Refining a nanobody against a SnoaL-like protein

The target is a SnoaL-like domain-containing protein from Alphaproteobacteria.

Target sequence: MTDQTITDAEKAFAPIRAYIDALNSGDVDGVRAAYHFPHVLFNRGRVVHYPTADSFSLGDFLNRVGPDGWVRSSIDSHRVVLSGPQKVHFDVRFTRWRADGSAIGVHHSLYIVTEIDGRWGLQSRSSYG

Starting nanobody, numbered sequentially along the chain: EVQLVESGGGVVQPGGSLRLSCVASRITFSLDYMAWYRQTPGNQRDWLATIFSDDRTTYADSVKGRFTVSRDNAKNTVYLQMNSLRPEDTALYYCRDLITDYWGQGTLVTVSS

Nothing here is measured in the laboratory; all structures and effects on binding are computed predictions.

Round 1 makes two replacements in the nanobody's CDR3, R96K and L98R, and predicted binding is far weaker. In the starting design, our first baseline, Leu98 rests against target Gly26 and shares a backbone hydrogen bond with target Gly59, while Arg96 lies near the like-charged target Arg32. Lysine keeps that charge, and arginine adds another where a nonpolar side chain sat. This may explain the loss, but the variant cannot be placed reliably on the target.

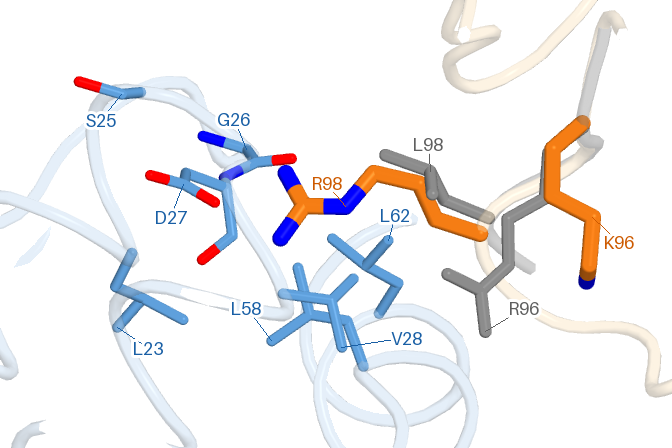
R96K and L98R overlaid on the baseline pose, with old side chains gray, new ones orange, and target residues including Gly26, Val28 and Leu62 blue. Throughout, dashed lines are the polar contacts of just the one model drawn; a bond that most other predictions lack is treated as absent in the text.

Round 2 pairs S53W in CDR2 with L98G and ranks far lower. The original Ser53 only grazes target Trp70. No dependable binding geometry emerges, so the cause is uncertain: tryptophan may be too bulky, or glycine may cost CDR3 both its packing and its rigidity.

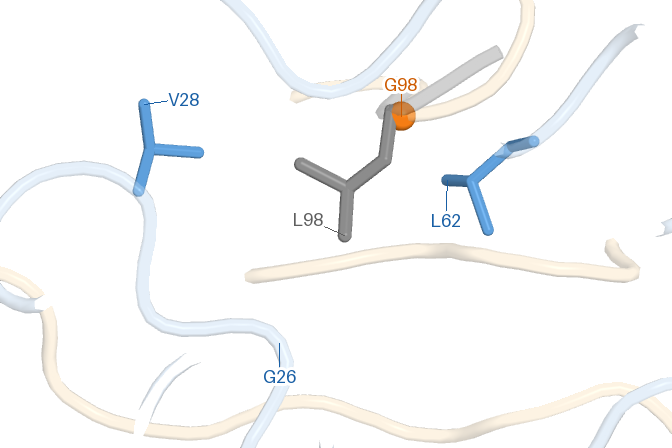
L98G overlaid on the baseline pose, beside target Gly26, Val28 and Leu62.

In round 3, T50S with L98T is predicted to destabilize the complex greatly. Thr50 of CDR2 hydrogen-bonds to the backbone of target Ser25 and Gly26 and presses against Gly26, where a helix gives way to a loop. Both replacements trim nonpolar surface around this glycine, which plausibly explains why the variant finds no clear position.

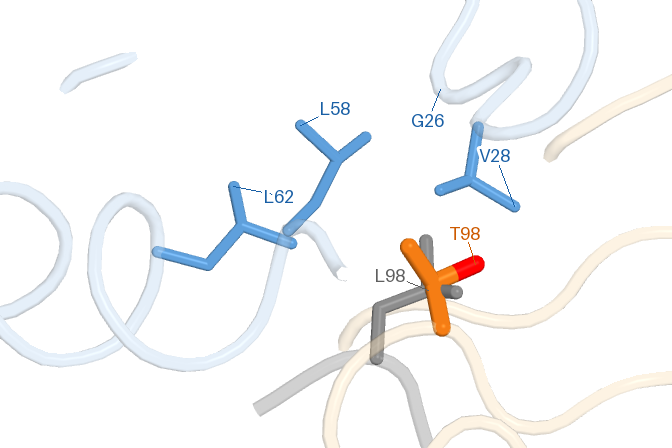
L98T among target Gly26, Val28, Leu58 and Leu62.

Round 4 combines Y33W with L98T, and predicted affinity is much lower. Tyr33 of CDR1 lies against target Leu62 and hydrogen-bonds to the backbone of target Trp70. Tryptophan is larger and lacks the hydroxyl, but its contacts are unresolved, and L98T could equally be responsible.

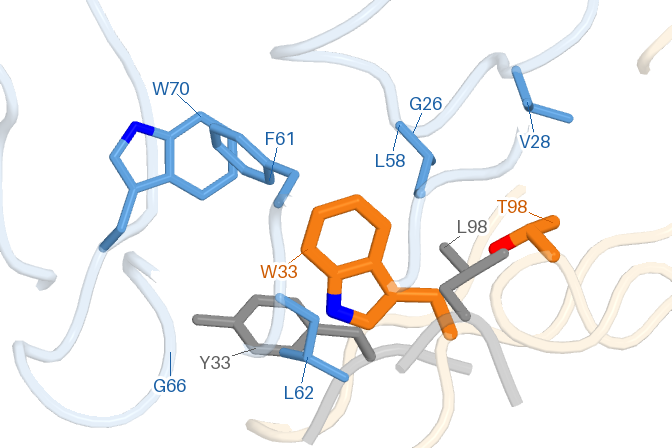
Y33W and L98T with target Gly26, Leu62, Gly66 and Trp70.

With F52Y and T58Q, both in CDR2, round 5 ranks far lower. Phe52 packs against target Ser25 and Trp70, while Thr58 touches Ser25 and hydrogen-bonds to its backbone. The variant has no trustworthy pose. Both side chains grow longer, so this patch may have little room to spare.

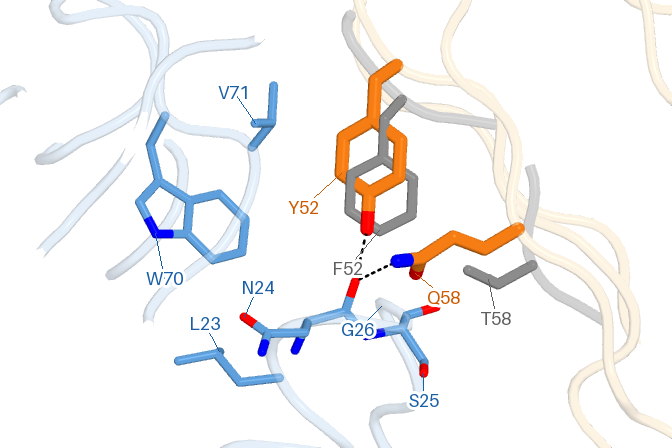
F52Y and T58Q near target Asn24, Ser25, Trp70 and Val71.

Round 6 introduces Y33P and L98K, giving much weaker predicted binding and no settled placement. Proline has neither the aromatic ring that meets target Leu62 nor the hydroxyl that can reach target Trp70, and lysine puts a charge where leucine covered target Gly26. Every variant lacking Leu98 has fared badly, though each carries a second replacement. The starting design remains the baseline.

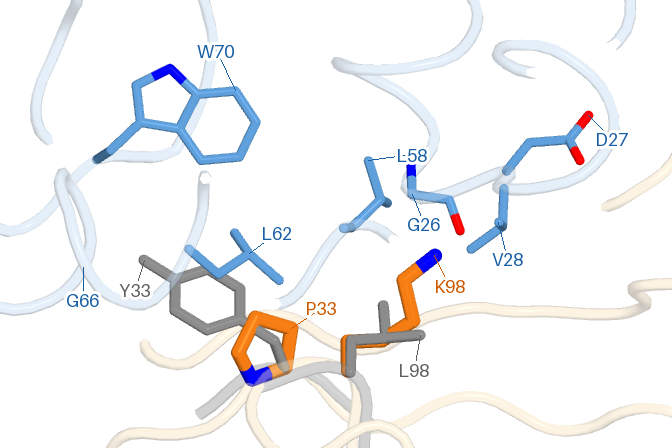
Y33P and L98K overlaid on the baseline pose, near target Gly26, Leu62 and Trp70.

Round 7 tries S53R and I99S, which together are predicted to stabilize the complex. Where Ser53 hardly reached the target, the longer Arg53 hydrogen-bonds to the backbone of target Gly66 and lies against Gly69. Glycines leave their backbone accessible, which suits a long hydrogen-bond donor. In CDR3, position 99 exchanges isoleucine's packing against target Leu62 for a backbone hydrogen bond to target Asn63. Both replacements enter the baseline.

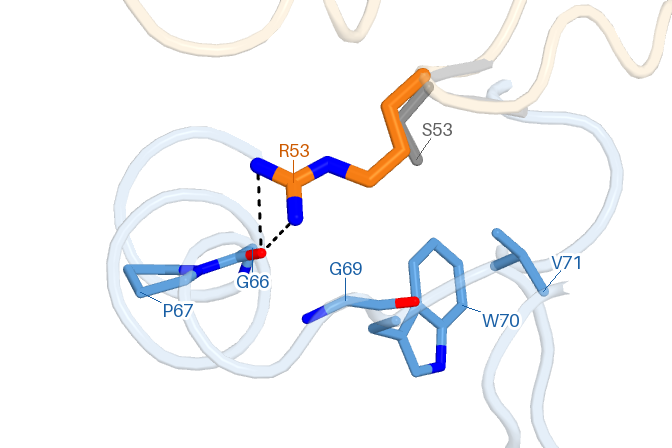
S53R beside target Gly66, Pro67, Gly69, Trp70 and Val71.

For Y33F with D54L, in round 8, predicted affinity is far lower. In the baseline, Tyr33 now packs against target Leu62, Gly66 and Trp70. Phenylalanine still meets Leu62 and Trp70, but loses the Gly66 contact and the hydrogen bond. In CDR2, Asp54 touches target Val71 and Ala99, whereas Leu54 retains only Ala99. The missing hydroxyl is a likely cause, though either replacement could contribute.

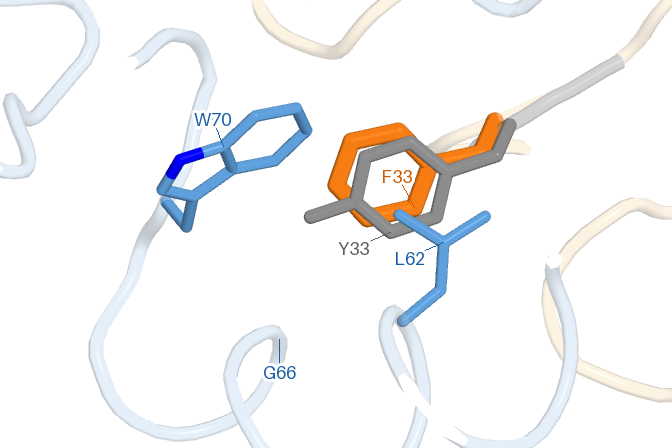
Y33F with target Leu62, Gly66 and Trp70.

Round 9 makes a single CDR1 replacement, F29N, and the design ranks higher. Neither side chain makes a persistent contact with the target, so the interface does not explain the gain. An indirect effect on the shape of CDR1 is possible. Asn29 joins the baseline.

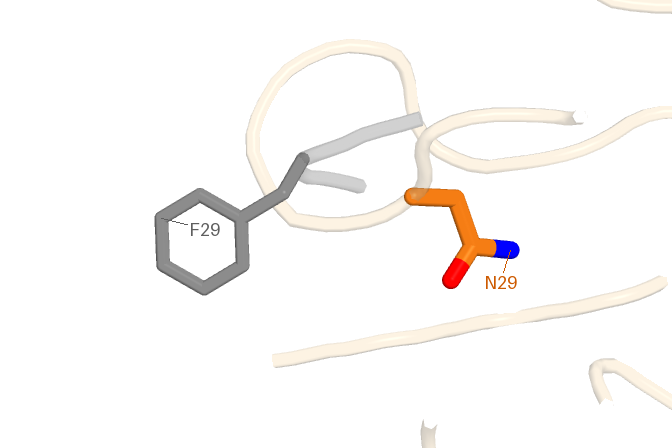
F29N, with no target residue near enough to be drawn.

Round 10 restores a starting residue through S99I, and predicted binding becomes far weaker. Isoleucine regains its contact with target Leu62, but the hydrogen bond to target Asn63 disappears, and nanobody Tyr33 no longer touches target Gly66. This lone replacement shows that Ser99 matters in its own right. Since the lost bond involves backbone, the small serine may help by letting CDR3 sit well against the target helix. Ser99 stays.

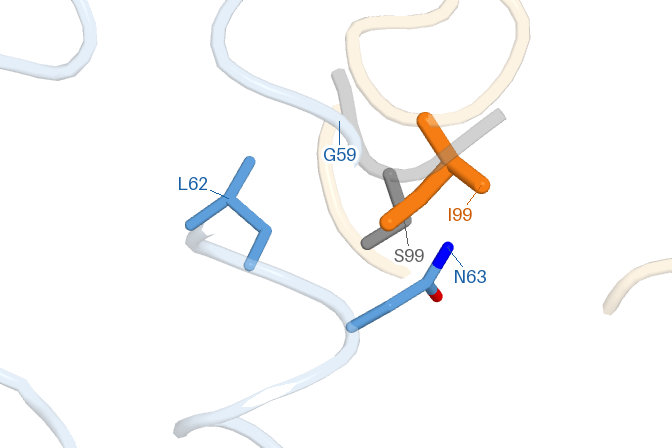
S99I beside target Gly59, Leu62 and Asn63.

In round 11, Y33F and D54I are predicted to destabilize the complex severely, leaving no reliable pose. As in round 8, position 33 loses the hydroxyl suited to the backbone of target Trp70, and a bulky nonpolar residue replaces the aspartate beside target Val71 and Ala99. The two effects again cannot be separated.

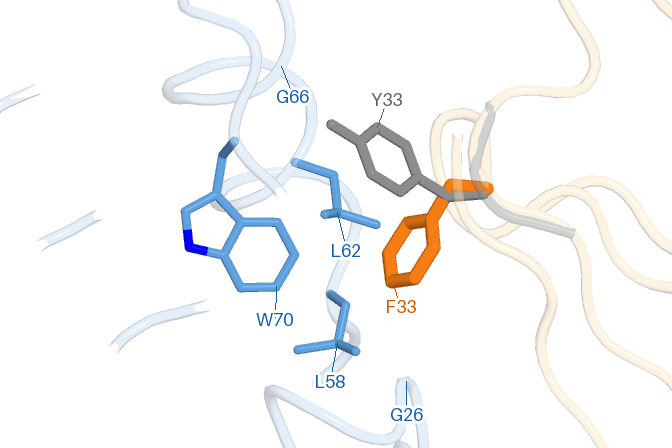
Y33F overlaid on the baseline pose, near target Leu62, Gly66 and Trp70.

Round 12, with R56T and D101S, ranks much lower. Arg56 of CDR2 hydrogen-bonds to the backbones of target Asn24 and Val71, bridging a helix and a strand, while Asp101 of CDR3 only brushes target Ser57. The new contacts cannot be determined, but threonine is probably too short to make that bridge.

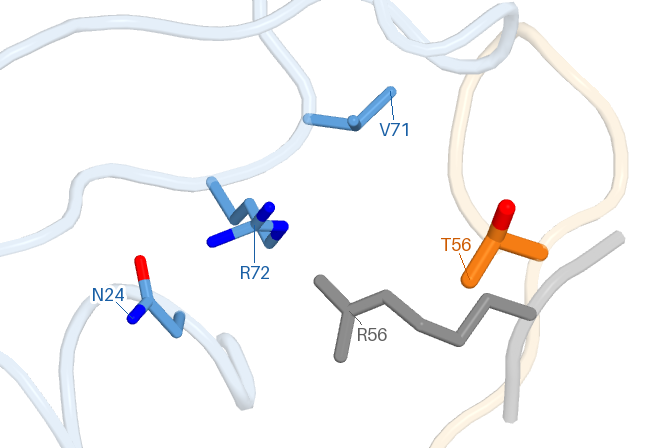
R56T with target Asn24, Val71 and Arg72.

Round 13 brings together T50S and D101N, and predicted affinity is far lower. Ser50 keeps the hydrogen bonds to target Ser25 and Gly26 but, lacking threonine's methyl group, no longer packs against Gly26. Asn101 settles against target Ser57. Elsewhere, nanobody Phe52 gains contact with target Gly26, and Leu98 gains a backbone hydrogen bond with target Leu58. However, Tyr33 loses its packing against target Gly66 and Trp70, as does Arg53 against target Gly69. Those losses appear to outweigh the gains.

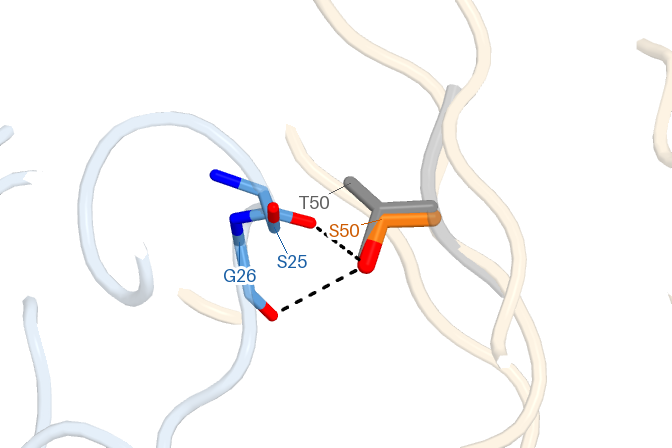
T50S beside target Ser25 and Gly26.

R96V and D101N, in round 14, give much weaker predicted binding. Valine removes the positive charge near target Arg32, which might seem helpful, yet the variant has no well-defined position. Arg96 and Asp101 may help hold CDR3 in shape, although the target contacts do not establish this.

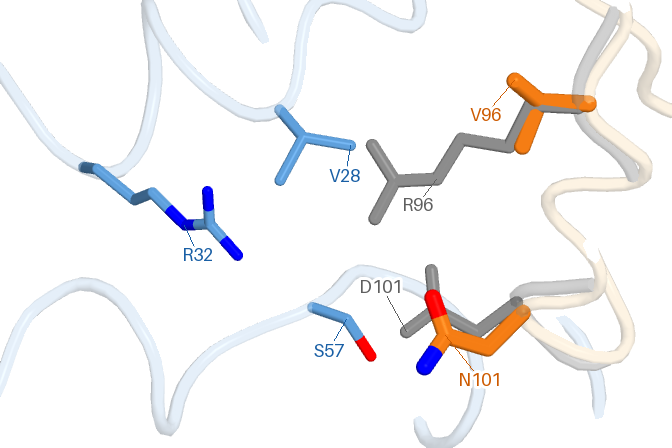
R96V and D101N overlaid on the baseline pose, with target Val28, Arg32 and Ser57.

Round 15 tests Y33W with S99D and ranks far lower, again without a dependable pose. Tryptophan may fit poorly where Tyr33 meets target Leu62, Gly66 and Trp70. Aspartate adds size and charge where Ser99 bonds to target Asn63, and could also disturb the fit. The baseline is still the design from round 9.

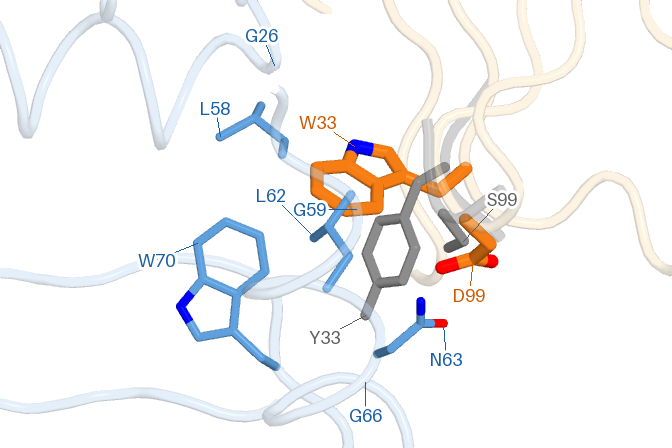
Y33W and S99D overlaid on the baseline pose, near target Leu62, Asn63, Gly66 and Trp70.

Round 16 makes the neighboring replacements R53K and D54G, and predicted binding is stronger. Lys53 preserves arginine's hydrogen bond to target Gly66 and its contact with Gly69, but gives up a contact with Val71. Gly54 loses aspartate's packing against target Val71 and only skims target Ala99. The nanobody also shifts on the target. Lost contacts alone do not explain a gain, but glycine's small size and flexibility may let CDR2 settle more comfortably. Both replacements are kept.

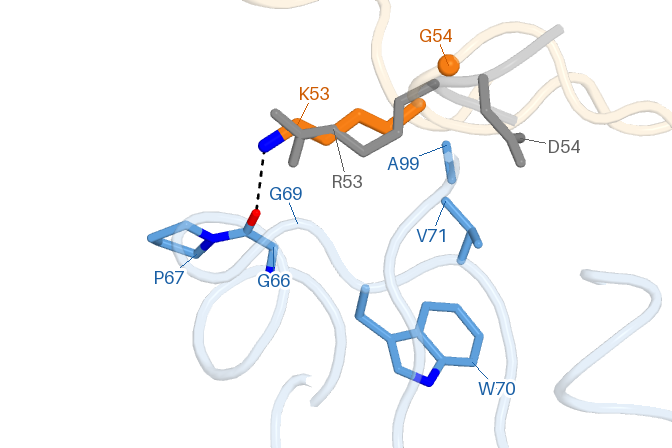
R53K and D54G with target Gly66, Gly69, Val71 and Ala99.

The best design overall carries F29N, S53K, D54G and I99S. It ranks far higher than the starting nanobody, and its interface is predicted with confidence.

Final sequence: EVQLVESGGGVVQPGGSLRLSCVASRITNSLDYMAWYRQTPGNQRDWLATIFKGDRTTYADSVKGRFTVSRDNAKNTVYLQMNSLRPEDTALYYCRDLSTDYWGQGTLVTVSS

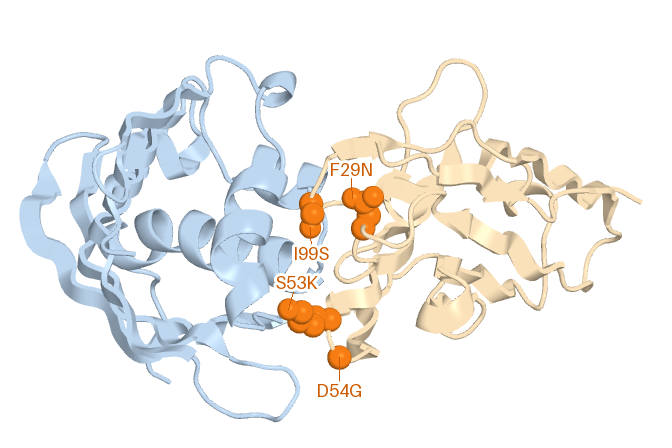
The whole final complex, with the target pale blue, the nanobody pale orange, and side chains that differ from the start as orange spheres.

The predictions favor a binder that hydrogen-bonds to this target's exposed backbone and packs closely around those bonds. Along target Asn24 to Asp27, that means short hydroxyl-bearing threonines at nanobody positions 50 and 58, supported by aromatic Phe52, nonpolar Leu98 and the framework residue Trp47, which is never varied. From target Leu62 to Val71, it means the ring and hydroxyl of Tyr33, a long donor such as lysine or arginine at 53, and serine at 99. Nanobody Arg56 links the two patches. Asparagine is preferred to phenylalanine at 29, away from the interface, and glycine at 54 is favored alongside Lys53.

The predictions argue against isoleucine at 99 and, less directly because the evidence comes from paired replacements, against replacing Tyr33 or Leu98, shortening Thr50 or Arg56, enlarging Phe52 or Thr58, or placing a bulky nonpolar residue at 54. They also favor keeping Arg96 and Asp101, which lie against target Val28 and Ser57 respectively, despite the like charge of target Arg32 near Arg96.